Interviewer: The target is a hydrogenase maturation protease from a Terriglobia bacterium, or possibly one domain of it: MEASTENDRVAIRVLGLGNEILADDAFGILAAREVEHAYGAQVEFRCSSSAGFGLLDDLLGATRLLVVDTIITGSAKPGTVYVFTSDQVDTAPGGSPHFLGLFEVVELARRLHLPVPEQTTIIAVEAADSTTAGGPIHPDVLSAIPEVVERAGQRLGIGSPGRIERYENGLPMASQNLLA

The starting minibinder is: GLTPEEEEEEEREAAPFDEESRKVIQRYFRLMRRLAELQRRARRLAGERGEEAPGEDVEEMRELEARMAALEPELLRRLAEWRRRKAERERRR

A model of the two together, with the target as the first chain:
Amino acid sequence: MEASTENDRVAIRVLGLGNEILADDAFGILAAREVEHAYGAQVEFRCSSSAGFGLLDDLLGATRLLVVDTIITGSAKPGTVYVFTSDQVDTAPGGSPHFLGLFEVVELARRLHLPVPEQTTIIAVEAADSTTAGGPIHPDVLSAIPEVVERAGQRLGIGSPGRIERYENGLPMASQNLLA
Amino acid sequence: GLTPEEEEEEEREAAPFDEESRKVIQRYFRLMRRLAELQRRARRLAGERGEEAPGEDVEEMRELEARMAALEPELLRRLAEWRRRKAERERRR
């Protein structure tokens, strides 16, 4: 069985939130996968399309938890990266259906003596459209992946990343002509 | 009272629970949020001004902790049942 037992704790988990069918709403899953790709065996990848307490089982059992998702604030251009941490004095922002109230769910679980993370970070990227079915992720949103990976390493306290995929014109830079 | 945004947040955090479970969860969150507000205020006073929290704030924090503790057995029972039902639904899919 792939599912971990109650004693199978991991040091670092990257949880991608989103829905792979919805345009920019798939970004969190892709970006979390790119974080795993960049840092290899140091991180455990997981994804979910749940929200609120639906995420409870995804939050438990990791010592450090990084959540990657999109956000639509309407206040910044697509691709803008935000970092929210469990030790901030400000509440986590609204604007994402997936991680709203996440820190409160973690705190409630901690009070109930469930195996919560010691550190929870949310890296959120401003999206253009999280509701349209089908279609590609917006190129400006995809261009945020290198920053997401870099900030993930900083928050998780892990070393230099391996290869980081960069996207331009909706395509990975590694597969494009190096004319520039 | 709650703002519309705060009301929406509570609904998302409690769904998809039955109505009674949602009420318990929502009540617990309201107590927890109020406690966190008082704790932030106390930290600000201590760190920025070197002042102790007002006695009435300390007493309210104690009362909130007691009320939260009183709800926790029921909350744990309802969360456990919800997790069991969620696991069964996922297996049937």

How does it sit?

Designer: Two helices lie against the target. The first covers target Phe53, Glu104 and Leu108, while the second runs from Arg111 and Leu112 to Phe53 and Asp57. Every structure and effect here is a model's prediction, plausible but untested. Each mutant is compared with the parent sequence, the best design so far.

Interviewer: What happens with isoleucine 25 to methionine, glutamate 72 to tyrosine and arginine 83 to glutamine?

Designer: Ile25 rests on target Phe53, Glu72 on Leu112, and Arg83 on Leu56 while pairing with Asp57. The mutant is far less likely to bind, by the model, and has no reliable placement. Losing the salt bridge may contribute, but the swaps can't be separated.

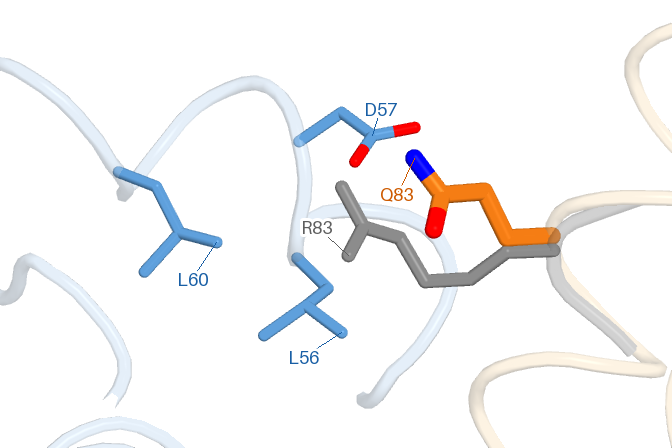
Arginine 83 to glutamine, overlaid on the parent's pose near target Leu56, Asp57 and Leu60, with the old side chain gray, the new orange and target residues blue. These views use one predicted model apiece and draw its polar contacts as dashes; only those that persist from model to model count as bonds in the text.

Interviewer: And arginine 33 to asparagine?

Designer: Arg33, on the first helix, forms a salt bridge with target Glu104. Predicted binding is essentially unchanged. Asn33 only grazes Glu104, so that bridge seems dispensable here.

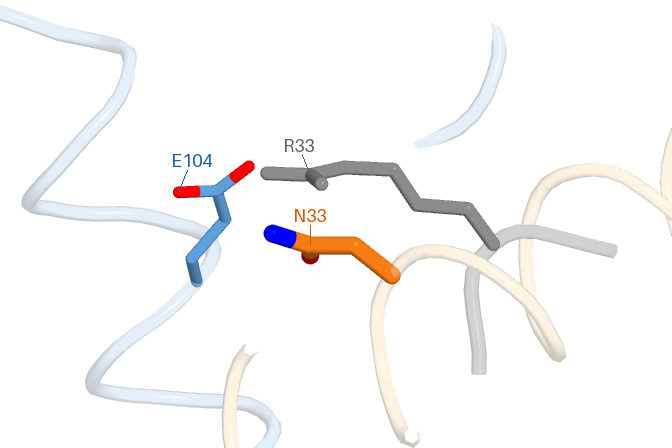
Arginine 33 to asparagine beside target Glu104.

Interviewer: What about methionine 32 to proline?

Designer: Met32 lies against target Glu104, Glu107 and Leu108. The swap is computed to be unfavorable, leaving the placement uncertain. Proline probably disturbs the helix as well as removing a long packing side chain.

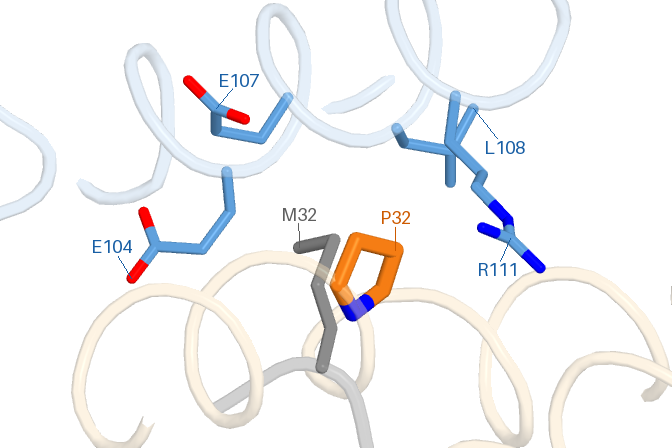
Methionine 32 to proline near target Glu104, Glu107, Leu108 and Arg111.

Interviewer: Arginine 83 to histidine?

Designer: Arg83 reaches from the second helix to target Leu56 and Asp57. By the model, this mutant is less likely to bind, and its position is unresolved. Histidine, like glutamine, is shorter and mostly uncharged, so it probably partners the aspartate poorly.

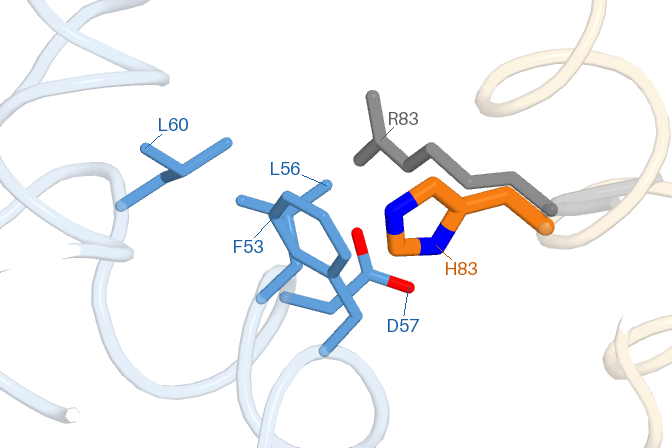
Arginine 83 to histidine, overlaid on the parent's pose near target Leu56 and Asp57.

Interviewer: How about leucine 35 to alanine, arginine 40 to lysine and glutamate 72 to alanine?

Designer: Leu35 brushes target Arg111, Arg40 has no stable contact, and Glu72 touches Leu112. Together the swaps are computed to be strongly unfavorable, with no dependable pose. The alanines may remove useful packing, though neither is tested alone.

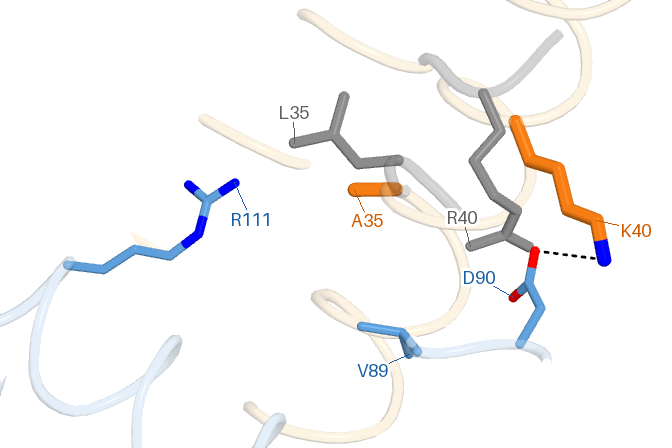
Arginine 40 to lysine and leucine 35 to alanine near target Val89, Asp90 and Arg111.

Interviewer: Glutamate 9 to alanine?

Designer: Glu9 touches target Leu100 and sits near the like-charged Glu104. The swap is computed to be neutral. Ala9 loses the contact, while binder Phe29 gains target Val105. Relieved repulsion may offset lost packing.

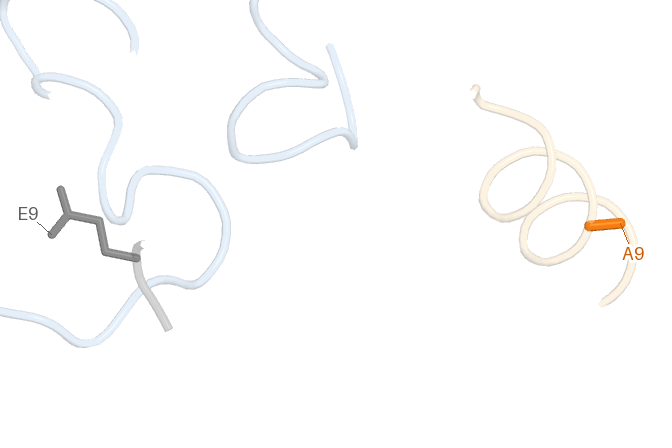
Glutamate 9 to alanine, with the old binder overlaid on the new pose.

Interviewer: Arginine 91 to alanine?

Designer: Arg91, late in the second helix, makes no lasting target contact. The mutant is more likely to bind, by the model, and becomes the parent sequence. Ala91 makes none either, but Phe29 gains target Val105, Leu79 gains Leu56, and Arg83 shifts its packing from Leu56 to Asp57. Any benefit seems indirect.

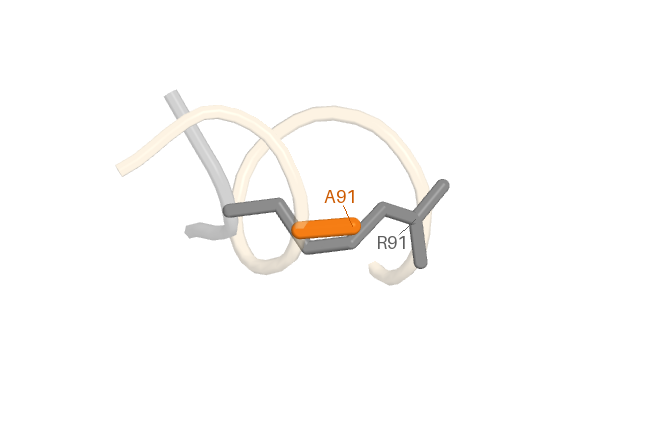
Arginine 91 to alanine, with the old binder overlaid on the new pose.

Interviewer: What does glutamine 39 to leucine do?

Designer: Gln39 lightly touches target Arg111. This one is computed to be unfavorable. Leu39 has no steady partner, although binder Trp82 gains target Asp57. The contacts don't clearly explain the decline.

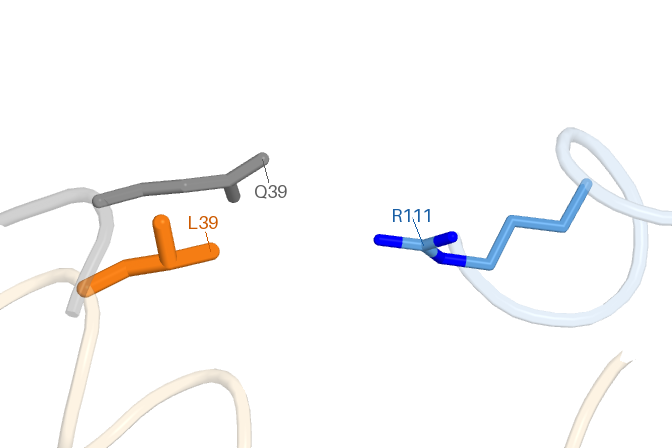
Glutamine 39 to leucine near target Arg111.

Interviewer: Glutamate 13 to lysine, isoleucine 25 to leucine and methionine 32 to glutamine?

Designer: In this parent, Glu13 touches target Gly52, sits near Glu104 and shares a backbone hydrogen bond with Phe53. Ile25 meets Phe53, and Met32 covers Glu104, Glu107 and Leu108. The model makes this mutant much less likely to bind and cannot place it reliably. As with proline, losing methionine's nonpolar packing is one possible cause.

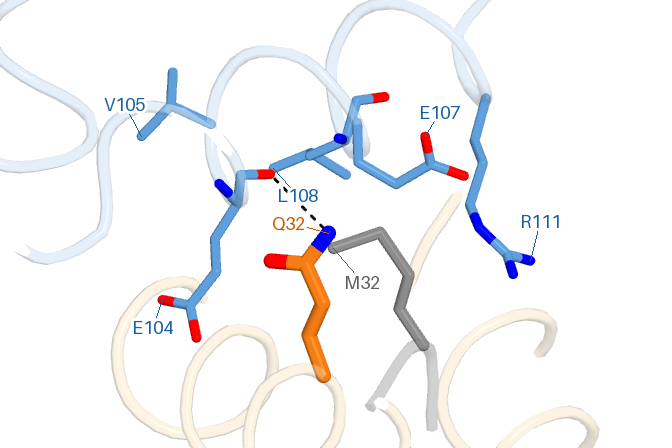
Methionine 32 to glutamine near target Glu104, Glu107 and Leu108.

Interviewer: Leucine 75 to arginine?

Designer: Leu75 nestles against target Leu108 and Leu112. The swap is computed to be highly unfavorable, and no clear pose emerges. It probably forces a charge among leucines, close to the target's positive Arg111.

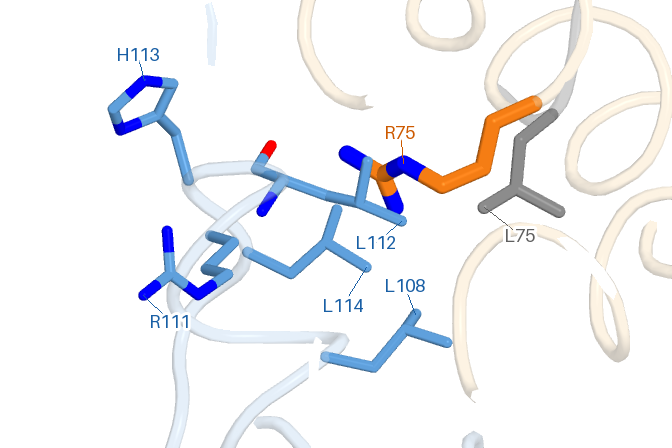
Leucine 75 to arginine, overlaid on the parent's pose near target Leu108, Arg111 and Leu112.

Interviewer: Glutamate 9 to aspartate, arginine 12 to asparagine and leucine 76 to phenylalanine?

Designer: Glu9 now has no consistent contact, Arg12 skims target Ala51, and Leu76 leans on Leu112. Binding is far less likely, by the model, and the arrangement is uncertain. The ring could crowd the site, or aspartate and asparagine could weaken the first helix.

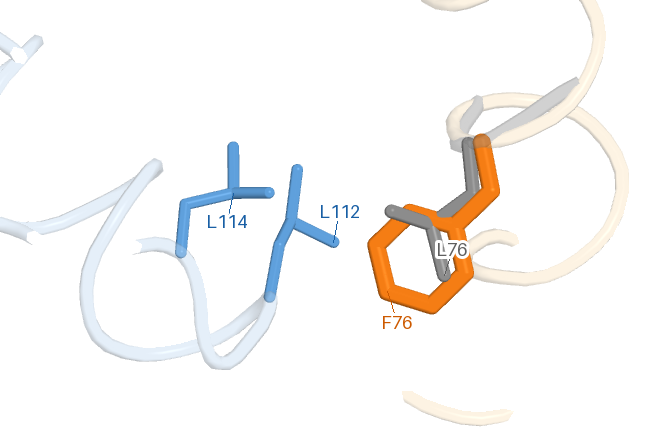
Leucine 76 to phenylalanine, overlaid on the parent's pose near target Leu112 and Leu114.

Interviewer: Arginine 33 to histidine?

Designer: Arg33 still pairs with target Glu104. The change is computed to be unfavorable. Yet His33 touches Glu104 and hydrogen-bonds to it. Since asparagine is tolerated in the earlier parent, the missing salt bridge is an incomplete explanation.

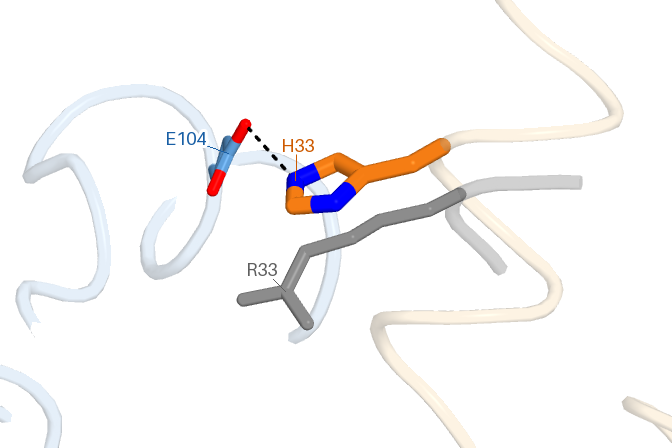
Arginine 33 to histidine beside target Glu104.

Interviewer: Serine 21 to asparagine?

Designer: Ser21, on the first helix, has no regular target partner. The swap is computed to be favorable and joins the parent sequence. Asn21 reaches target Phe53 and the binder shifts. Ile25 gains Gly52, Tyr28 hydrogen-bonds to Arg111, and Glu72 forms a salt bridge with that arginine. Meanwhile Phe17 leaves Phe53, and Leu75 leaves Leu108 and Leu112. The new contacts presumably outweigh those losses.

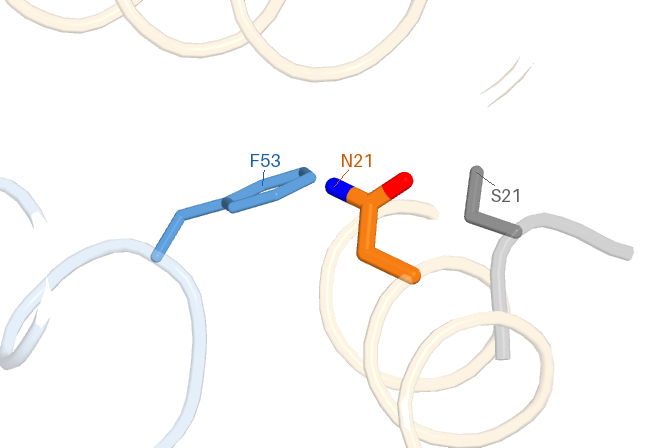
Serine 21 to asparagine beside target Phe53.

Interviewer: Arginine 93 to leucine?

Designer: Arg93 ends the binder, without a stable target contact. By the model, the mutant is about as likely to bind. Leu93 finds no partner either. The Tyr28 and Glu72 bonds to target Arg111 disappear, suggesting they aren't essential.

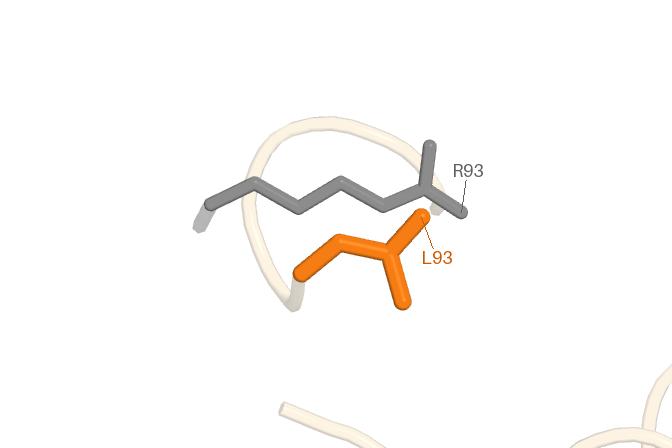
Arginine 93 to leucine, with no target residue close enough to draw.

Interviewer: Isoleucine 25 to alanine, glutamate 72 to glutamine and arginine 78 to lysine?

Designer: Ile25 covers target Gly52 and Phe53, Glu72 pairs with Arg111 and touches Leu112, and Arg78 lies on Phe53. The combination is computed to be very unfavorable, without a trustworthy pose. Trimming two of Phe53's neighbors while removing a charge may be too much at once.

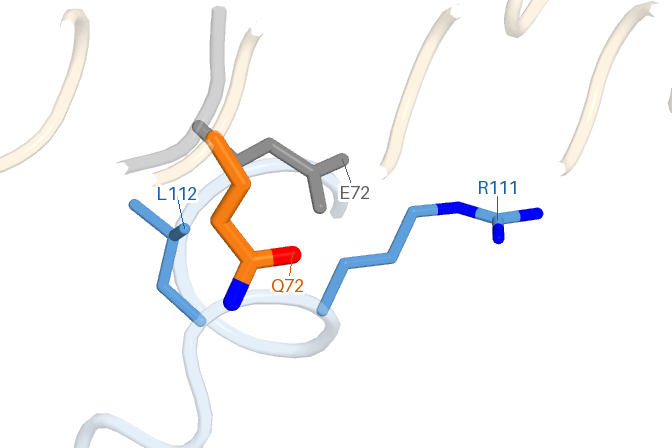
Glutamate 72 to glutamine near target Arg111 and Leu112.

Interviewer: Phenylalanine 29 to leucine?

Designer: Phe29 spans target Glu104, Val105 and Leu108. The computed effect is roughly neutral. Leu29 keeps only Glu104, and the Tyr28 and Glu72 bonds to Arg111 vanish. However, Tyr28 now rests against Arg111 and Leu75 regains Leu112, which may compensate.

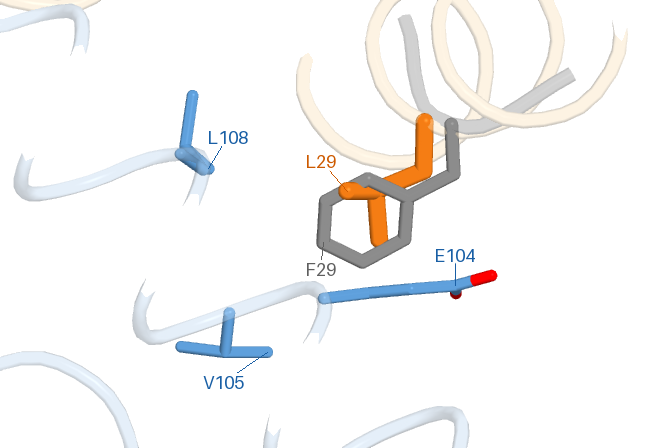
Phenylalanine 29 to leucine near target Glu104, Val105 and Leu108.

Interviewer: Isoleucine 25 to leucine, arginine 77 to glutamate and leucine 79 to tyrosine?

Designer: Ile25 sits on target Gly52 and Phe53, Arg77 has no steady contact, and Leu79 touches Phe53 and Leu56. This mutant is more likely to bind, by the model, so all three swaps stay. Leu25 keeps the same partners, Glu77 has none, and Glu72 adds packing on Arg111. Tyr79 retains leucine's contacts, extends to Asp57, Leu60 and Leu114, and hydrogen-bonds to Asp57. A ring with a hydroxyl plausibly suits this oily patch with an acidic edge, though its contribution isn't isolated.

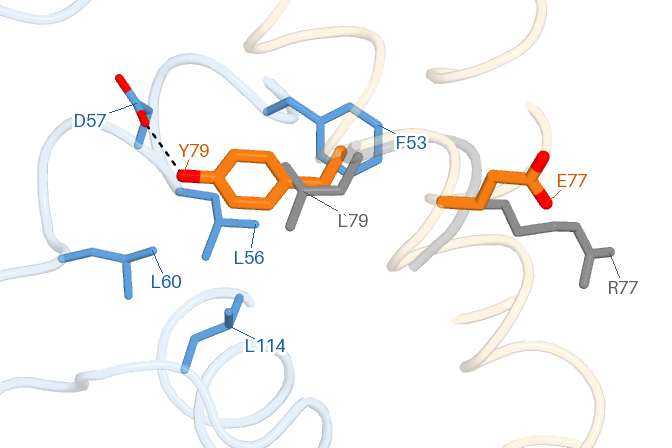
Leucine 79 to tyrosine and arginine 77 to glutamate, with target Phe53, Leu56, Asp57, Leu60 and Leu114.

Interviewer: Which design is best overall?

Designer: That one, carrying Asn21, Leu25, Glu77, Tyr79 and Ala91. By the model, it is far more likely to bind than the starting design, and its interface is confidently predicted: GLTPEEEEEEEREAAPFDEENRKVLQRYFRLMRRLAELQRRARRLAGERGEEAPGEDVEEMRELEARMAALEPELLERYAEWRRRKAEREARR

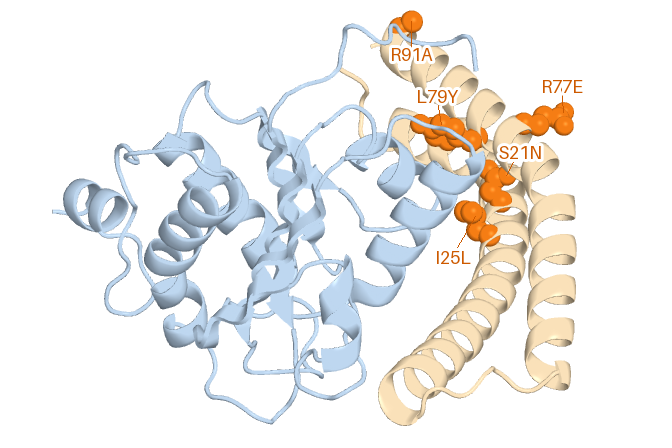
The final complex, with the target pale blue, the binder pale orange and side chains differing from the start as orange spheres.

Interviewer: What does this target want from a binder?

Designer: The predictions favor surrounding target Phe53, here with Asn21, Leu25, Arg78, Tyr79 and Trp82. They favor nonpolar packing from binder positions 28, 29, 32 and 76 along the target helix running from Glu104 to Leu112, with either phenylalanine or leucine at 29.

Complementary charges line the edges. Binder Arg83 and Lys86 meet Asp57, Glu65 and Glu72 meet Arg111, Arg40 meets Asp90, and Arg33 meets Glu104, though that pair looks less necessary.

The predictions argue against proline at 32, arginine at 75, leucine at 39, and histidine at 33 or 83. Replacing Glu72 also warrants caution, although it only ever changes alongside other residues.